# Reading a nanobody's grip on a DUF1844 domain

## The surface being covered

The binder covers a stretch of helix with two different characters. Small and greasy residues offer a nonpolar patch, while acidic and other polar residues around it offer charge and hydrogen bonds. A nearby loop adds a further edge.

The target is a DUF1844 domain-containing protein from a Myxococcales bacterium. The binder is a nanobody, a single antibody domain that reaches its target mainly through three loops, CDR1 to CDR3. Every structure and binding outcome here comes from a prediction model; none is a laboratory measurement.

Target sequence: MTDQSKTKKSEGSSIDFSGFVLSLAQSAAIDLGDAPHKDTGKVERDLPQAKQTIDILHLLRAKTQGNLDGDETRLLDGLLYQLQISFVEAQQLKK

Starting nanobody: QVQLVESGGGLVQAGGSLRLSCAASGLTSDKYVMGWFRQAPGKEREFVAAITSDGITEYADSVKGRFTISRDNSKNTQYLQMNSLKPEDTAVYYCAASLFDFPDRERAYKYWGQGTQVTVSS

The two are predicted to dock like this:
Amino acid sequence: MTDQSKTKKSEGSSIDFSGFVLSLAQSAAIDLGDAPHKDTGKVERDLPQAKQTIDILHLLRAKTQGNLDGDETRLLDGLLYQLQISFVEAQQLKK
Amino acid sequence: QVQLVESGGGLVQAGGSLRLSCAASGLTSDKYVMGWFRQAPGKEREFVAAITSDGITEYADSVKGRFTISRDNSKNTQYLQMNSLKPEDTAVYYCAASLFDFPDRERAYKYWGQGTQVTVSS
């Protein structure tokens, strides 16, 4: 009956869209070799996994088109840009 | 295994200066955005200053012209020079590191120090 759930979503959530995409981007950066793994403390590349995570972010960008505010849009676009550059660089080092 | 350790905090009179240091281990700090945040009692943590991997600096409006962030890559350490200190600068100051170029976004910072207290007396 009530629409109060819309007004309370930010209050009851431990994560929002920005936090979600940041978490994914940080995971991709670890798999690109840009930061150490949390559990081992080691820098190890996993380019197939990084590509998969970047593709998920692209999917989110496509599915949320027209639904993001300015801050969310700038964040997601900036993260994708930075990750794509890092991916290309990591591919060149793989050899 | 990444560790950021702040030092240089303390008690200083208004108008005085302090230099904070953030020593990093487990990461090469020149590959990260390195930032400073502060939290006064009863307030939310707020952005103070950051230096990007390319050396671009950004400052909160409240500290522009008084605070200077710098980096010494040979020591894997960054510094925050705080001049013309005011009682309003009293806070715990935190060093942080981010993989992404969003220097004033607290949630973009993955690694955090434990903080150092700065107290500015009138």

Residues are numbered sequentially along each chain, not by an antibody scheme.

In the starting model, CDR3 does most of the work. Binder F100 packs on target A25, Q26, L79, Q82 and L83, and binder F102 packs on target L75, G78 and L79. Binder R107 forms a salt bridge with target D16. Binder L99 rests on target D34 and A35, and the backbone of binder D101 hydrogen-bonds to target Q82. From CDR1, the side chain of binder Y32 hydrogen-bonds to the backbone of target D34.

Each variant below is built from the current lead, the best design so far, and replaces it only if predicted to bind better. Try to answer each question before reading on.

## The F100 contact and the D16 salt bridge

Briefly: F100Y and binding?

Prediction: Impairs it. The starting design remains the current lead. Binder F100 touches five target residues; Y100 packs on only A25 and L79, although its side chain gains a hydrogen bond to the backbone of A25. Elsewhere, binder L99 loses its contact with target A35. A likely reason is that tyrosine's polar hydroxyl suits this largely nonpolar contact less well than plain phenylalanine.

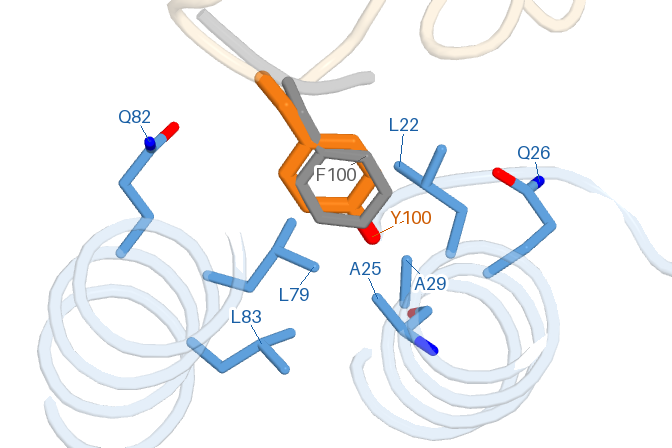
Close-up of F100Y, with the old side chain in gray, the new one in orange, and target residues L22, A25, Q26, A29, L79, Q82 and L83 in blue. These views use one predicted model apiece and draw its polar contacts as dashes; the text goes by what most predictions agree on, which may be fewer bonds.

Compare the R107Q variant with the current lead: which is predicted to bind the target more tightly?

Prediction: The current lead does, by a wide margin, so it stays. Binder R107 forms a salt bridge with target D16. With Q107, the model finds no placement it can trust, so no new contact can be described. Glutamine is polar but uncharged and cannot replace the salt bridge, which probably accounts for much of the loss.

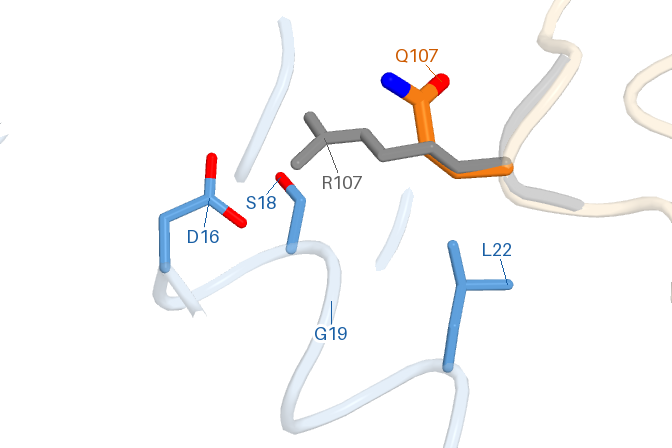
Close-up of R107Q, with the variant laid onto the earlier design's pose and target residues D16, S18, G19 and L22 drawn.

How would you describe the impact of R107Y on binding?

Prediction: Strongly negative, most likely. The current lead is unchanged. The starting point is again the salt bridge between binder R107 and target D16, and again the model does not settle on a reliable pose for the variant. Tyrosine brings an aromatic ring but no positive charge, so the same inference applies: the acid at D16 loses its partner.

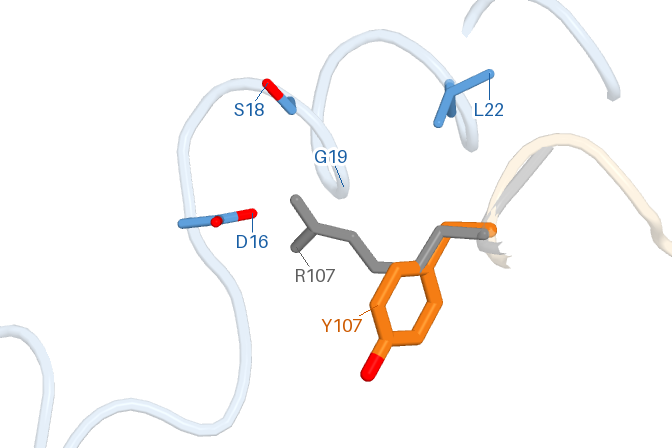
Close-up of R107Y, with the variant laid onto the earlier design's pose and target residues D16, S18, G19 and L22 drawn.

## The patch at L75, G78 and L79

Would the variant carrying F102G and A108N together be preferred over the current lead for engaging the target?

Prediction: No, the current lead is expected to bind far better, and it is kept. Binder F102 packs on target L75, G78 and L79, while binder A108 only grazes target L22 and Q26. Neither new residue is placed with confidence. Glycine has no side chain with which to fill the nonpolar contact, a plausible cause, but the paired edits do not show how much N108 contributes.

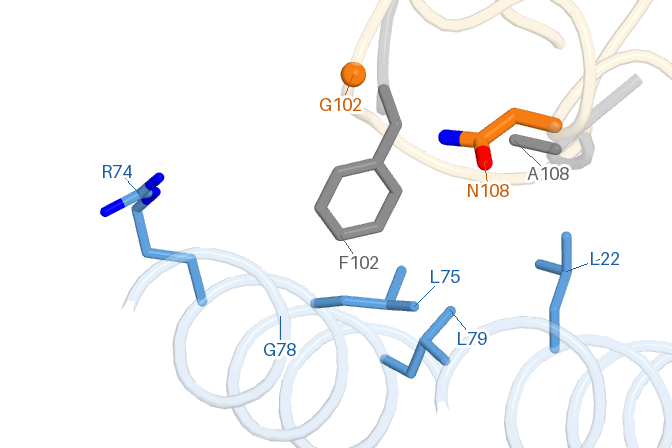
Close-up of F102G and A108N, with target residues L22, R74, L75, G78 and L79 drawn.

Is binding to the target worse or better with F102A?

Prediction: Worse. The current lead stands. This edit tests position 102 alone. The phenylalanine packs on target L75, G78 and L79; the alanine makes no lasting contact with the target. Alanine is nonpolar, so polarity is not the problem. Size probably is: a single methyl group offers far less surface than an aromatic ring.

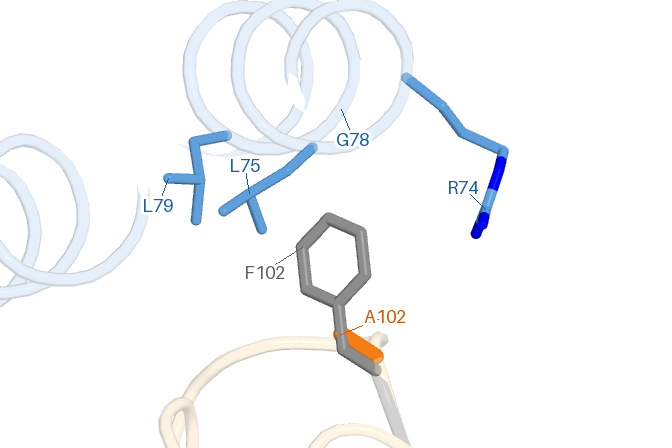
Close-up of F102A, with target residues R74, L75, G78 and L79 drawn.

Relative to the current lead, would F102Y be expected to raise or lower binding to the target?

Prediction: Lower it, most likely. The lead does not change. Binder Y102 still packs on target L75, but it exchanges G78 and L79 for L22. Other contacts disappear too: the hydrogen bond from binder Y32 to D34, the packing of binder F100 on L83, and the backbone hydrogen bond from binder D101 to Q82. The added hydroxyl may be poorly suited to this nonpolar patch, even though the ring is kept.

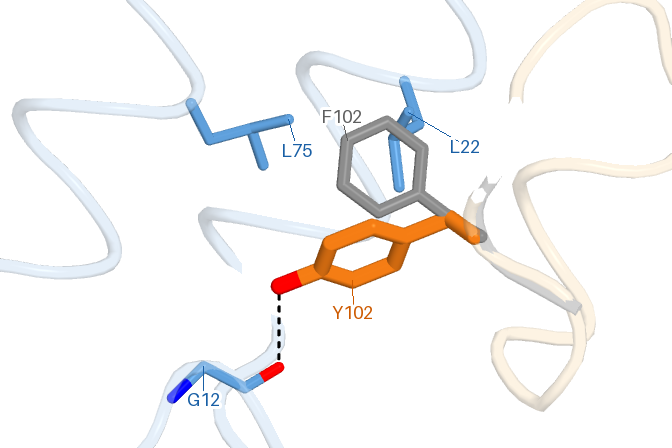
Close-up of F102Y, with the old binder laid onto the new pose and target residues G12, L22 and L75 drawn.

## The D34 loop and the Q82 contact

Briefly: L99F and binding?

Prediction: Impairs it severely. The current lead carries on. Binder L99 packs on target D34 and A35. With F99, the model gives no dependable pose, so the fate of those contacts is unclear. Both side chains are nonpolar, which makes the larger bulk of phenylalanine the likeliest difficulty.

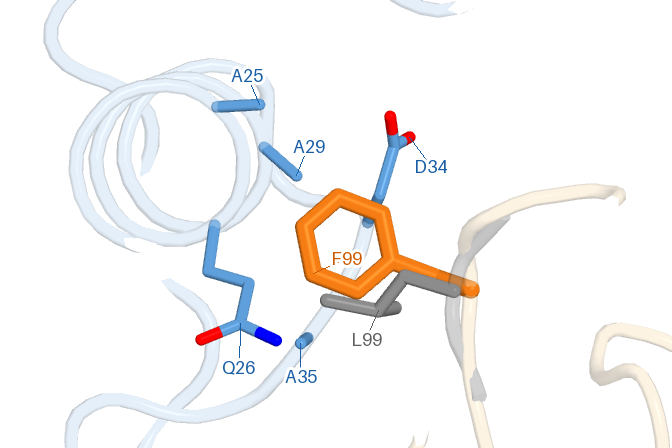
Close-up of L99F, with the variant laid onto the earlier design's pose and target residues A25, Q26, A29, D34 and A35 drawn.

Compare the variant carrying D54G and D101N with the current lead: which is predicted to bind the target more tightly?

Prediction: The variant, by a wide margin. It becomes the current lead, and both edits are carried forward. Binder residue 54, in CDR2, has no lasting target contact before or after. Binder N101 keeps the backbone hydrogen bond to target Q82 that D101 makes. Two contacts are actually lost, L99 with A35 and F100 with L83. The contacts therefore do not explain the gain, and the paired edits leave its source open.

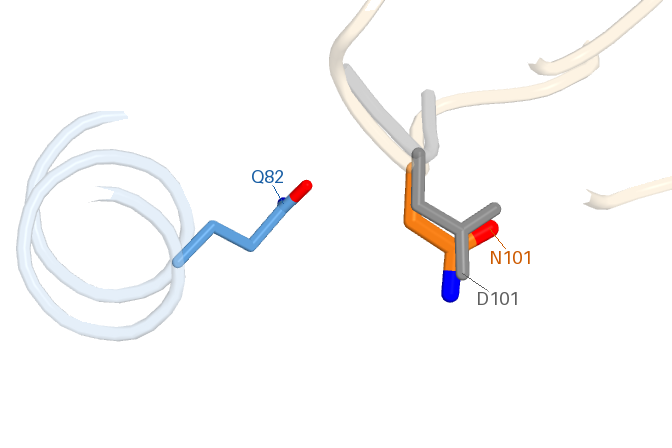
Close-up of D101N, from the variant that also carries D54G, with target residue Q82 drawn.

## The D16 edge

How would you describe the impact of F102L and R107Y, made together, on binding?

Prediction: Strongly negative, most likely. The lead with G54 and N101 is retained. Two anchors change at once: binder F102, which packs on target L75, G78 and L79, and binder R107, which pairs with target D16. Neither replacement has a trustworthy pose. Losing the positive charge at 107 is a likely contributor, given the earlier result for R107Y alone, but the share due to L102 cannot be separated.

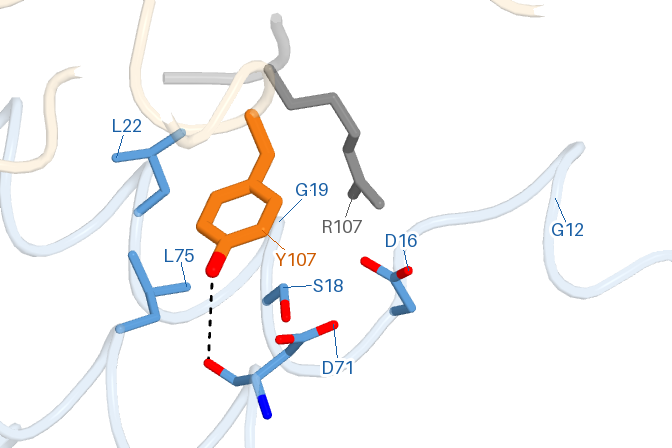
Close-up of R107Y, from the variant that also carries F102L, with target residues G12, D16, S18, G19, L22, D71 and L75 drawn.

Would the R107E variant be preferred over the current lead for engaging the target?

Prediction: No, the current lead is expected to bind much better, and it remains in place. Here the edit reverses the charge. Binder R107 has its salt bridge with target D16, whereas E107 packs on target L22 in a differently posed complex. Glutamate and D16 are both negative and would repel each other, a reasonable explanation for the lost pairing.

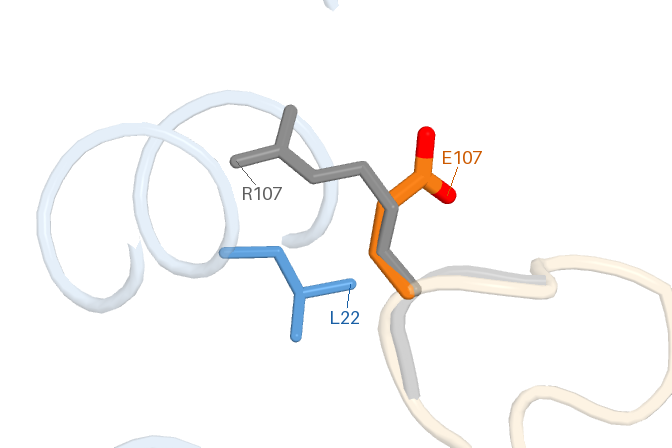
Close-up of R107E, with the old binder laid onto the new pose and target residue L22 drawn.

## Q26 and the P36 to K38 loop

Is binding to the target worse or better with Y111R?

Prediction: Worse. The current lead holds its place. Binder Y111 hydrogen-bonds to target Q26. Binder R111 gives that up and makes only slight contact with target P36 and K38. Arginine and K38 are both positively charged, so the new neighborhood probably offers little in return for the lost hydrogen bond.

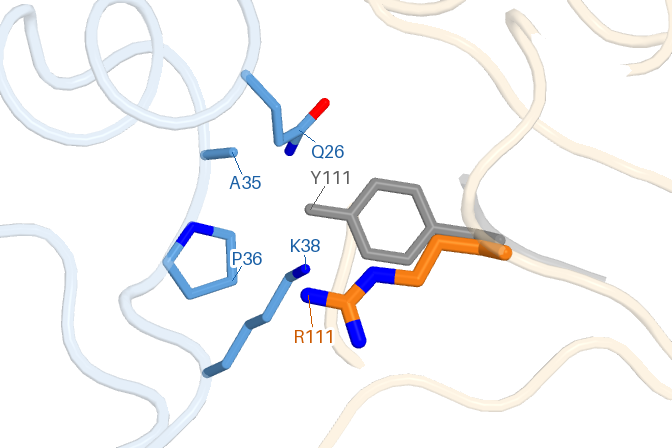
Close-up of Y111R, with target residues Q26, A35, P36 and K38 drawn.

Relative to the current lead, would F100V and K110H, made together, be expected to raise or lower binding to the target?

Prediction: Lower it, most likely. Neither edit is carried forward. Binder F100 packs on target A25, Q26, L79 and Q82; V100 keeps only L79. Binder H110 still packs on Q26, as K110 does, and adds a hydrogen bond to it. There are gains elsewhere: T28 with V43, L99 with A29, and a salt bridge from binder K31 to target E89. They do not rescue the prediction. Valine's smaller surface is a likely factor, though the pairing prevents a firm assignment.

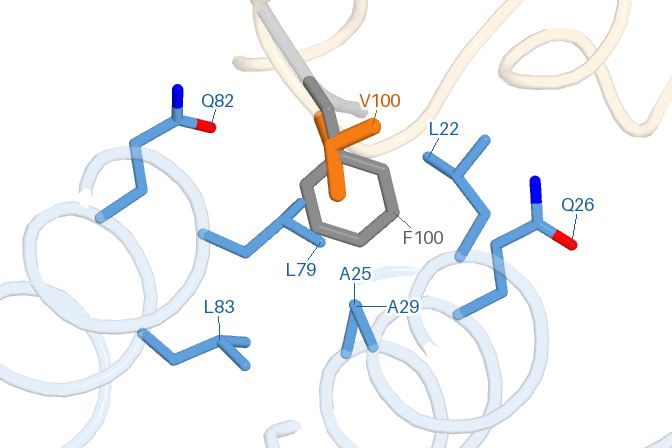
Close-up of F100V, from the variant that also carries K110H, with target residues L22, A25, Q26, A29, L79, Q82 and L83 drawn.

Briefly: G26L and binding?

Prediction: No effect worth counting. The current lead stays as it is. Binder residue 26, in CDR1, brushes target P36 lightly as glycine and just as lightly as leucine. A larger nonpolar side chain adds no real contact here, which fits the flat result.

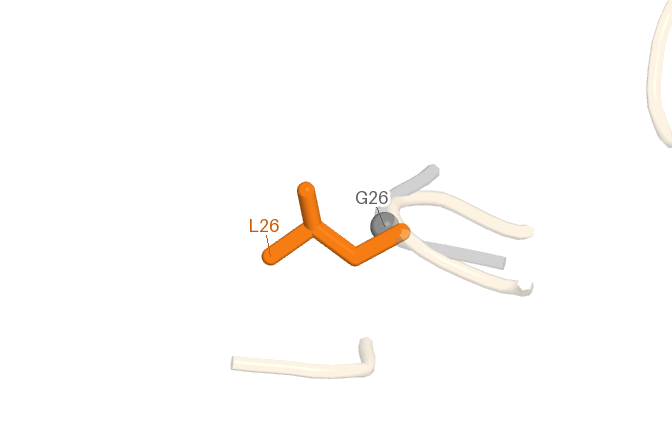
Close-up of G26L, where no target residue is close enough to be drawn.

## The helix from D71 to L83

Compare the F102D variant with the current lead: which is predicted to bind the target more tightly?

Prediction: The current lead does, and it is kept. Binder F102 packs on target L75, G78 and L79; D102 has only a faint contact with L75. Aspartate is small and negatively charged, a poor match for a nonpolar patch, which is the probable reason for the drop.

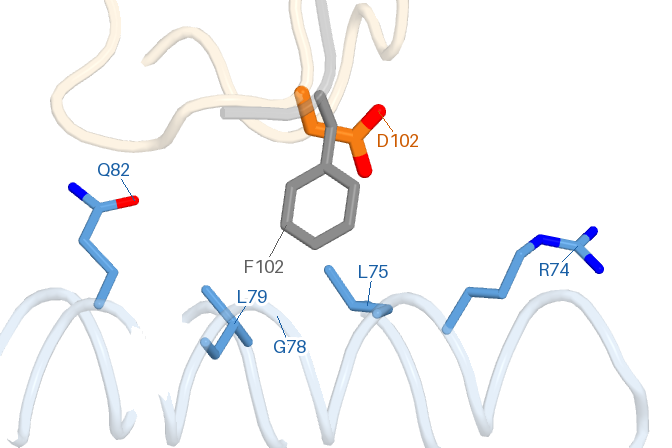
Close-up of F102D, with target residues R74, L75, G78, L79 and Q82 drawn.

How would you describe the impact of F100Y on binding, now that the lead carries G54 and N101?

Prediction: Strongly negative, most likely. F100 stays in the lead. Binder Y100 packs on target A25, L79 and Q82 and hydrogen-bonds through its side chain to the backbone of A25, but loses the packing on Q26. As in the original background, the extra hydrogen bond does not compensate. The hydroxyl's polarity remains the simplest suspect, though the modest change in contacts does not account for so large a drop.

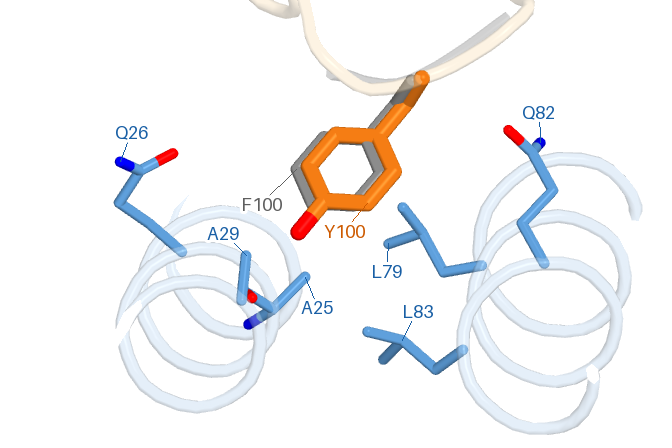
Close-up of F100Y in the lead carrying G54 and N101, with target residues A25, Q26, A29, L79, Q82 and L83 drawn.

Would the R105L variant be preferred over the current lead for engaging the target?

Prediction: Yes, it is expected to bind better. L105 joins G54 and N101 in the new lead. In the previous lead, binder R105 forms a salt bridge with target D71 and packs on L75; L105 merely skims L75. The local contacts alone would suggest a loss. Elsewhere, however, binder L99 packs on A35, F100 on L83 and R107 on L22. Those added nonpolar contacts may outweigh the lost charge pair.

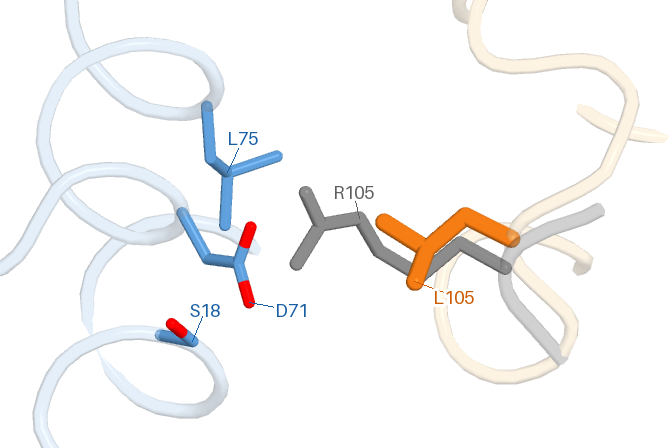
Close-up of R105L, with target residues S18, D71 and L75 drawn.

Is binding to the target worse or better with F100I and F102M together?

Prediction: Much worse. The lead with L105 is unchanged. Binder I100 still packs on target L22, A25, Q26 and L79, but not on Q82 or L83. Binder M102 keeps L75 and G78 but loses L79. The backbone of binder L99 even gains a hydrogen bond to Q82. With so much contact surviving, the size of the drop is not fully explained. Both edits remove an aromatic ring, a possible cause, but their effects cannot be separated.

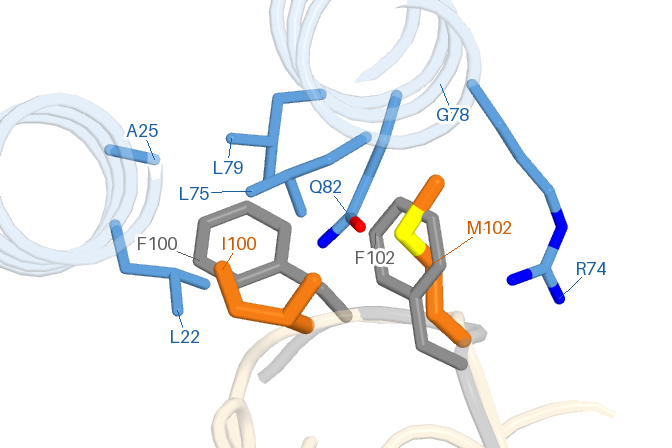
Close-up of F100I and F102M, with target residues L22, A25, R74, L75, G78, L79 and Q82 drawn.

## CDR1 beside D34 and E89

Relative to the current lead, would Y32S be expected to raise or lower binding to the target?

Prediction: Raise it, most likely. S32 is carried forward. The side chain of binder Y32 hydrogen-bonds to the backbone of target D34, and S32 makes no lasting contact of its own. Next to it, though, binder K31 gains a salt bridge with target E89. That pairing of opposite charges may repay the lost hydrogen bond. It is not sufficient by itself, since the same bridge appears in the F100V and K110H variant, which is predicted to be worse.

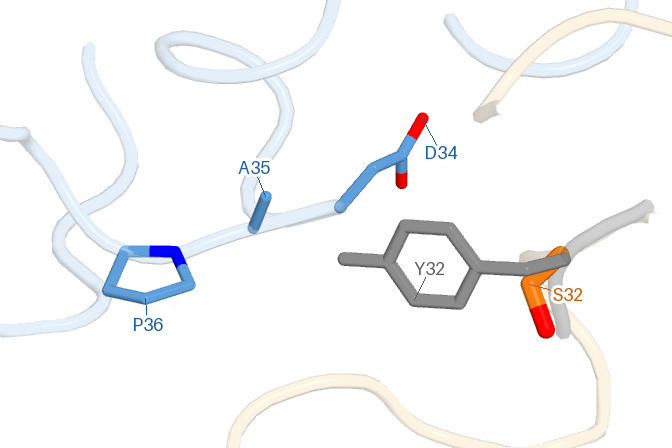
Close-up of Y32S, with target residues D34, A35 and P36 drawn.

The best design overall is this one, carrying Y32S, D54G, D101N and R105L. It is predicted to bind far better than the starting nanobody, and the model places its interface with confidence.

Final nanobody: QVQLVESGGGLVQAGGSLRLSCAASGLTSDKSVMGWFRQAPGKEREFVAAITSGGITEYADSVKGRFTISRDNSKNTQYLQMNSLKPEDTAVYYCAASLFNFPDLERAYKYWGQGTQVTVSS

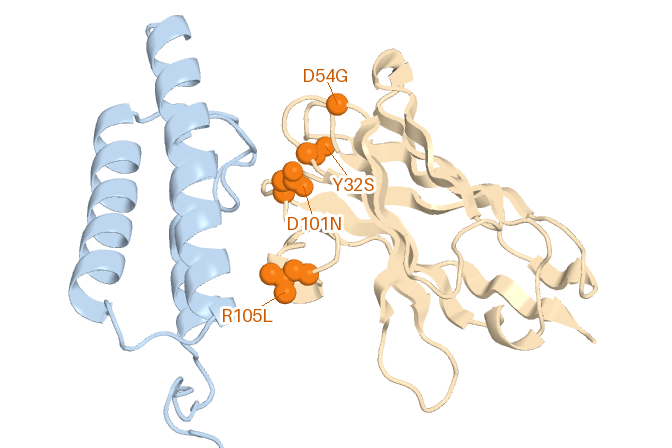
The whole final complex, with the target in pale blue, the binder in pale orange, and the side chains that differ from the start shown as orange spheres.

## What this target wants from a binder

The predictions favor a nonpolar CDR3 core with well-placed charges around it. At binder position 102, they favor phenylalanine against target L75, G78 and L79. Alanine, tyrosine and aspartate each do worse alone, while glycine, leucine and methionine fail only in paired edits, so their individual costs are less certain. At position 100, phenylalanine is again preferred. Tyrosine loses in two backgrounds; valine and isoleucine are tested only alongside other edits.

Position 107 calls for a positive charge facing target D16. Glutamine, tyrosine and glutamate are all predicted to be much worse, and lysine is untested. Position 99 suits leucine beside D34 and A35, with phenylalanine strongly disfavored. Position 111 favors tyrosine, which hydrogen-bonds to Q26, over arginine.

Some positions are freer. Asparagine at 101 keeps the backbone hydrogen bond to Q82, but its benefit cannot be separated from that of glycine at 54. Leucine at 105 and serine at 32 are favored even though each gives up a direct contact, so a visible bond is not always worth preserving. Position 26 appears indifferent to leucine.

What to avoid, then, is polarity or lost bulk at 100 and 102, extra bulk at 99, and loss of positive charge at 107. It is also unwise to judge an edit by its own contacts alone, because several of the predicted gains and losses here involve neighboring residues or remain unexplained.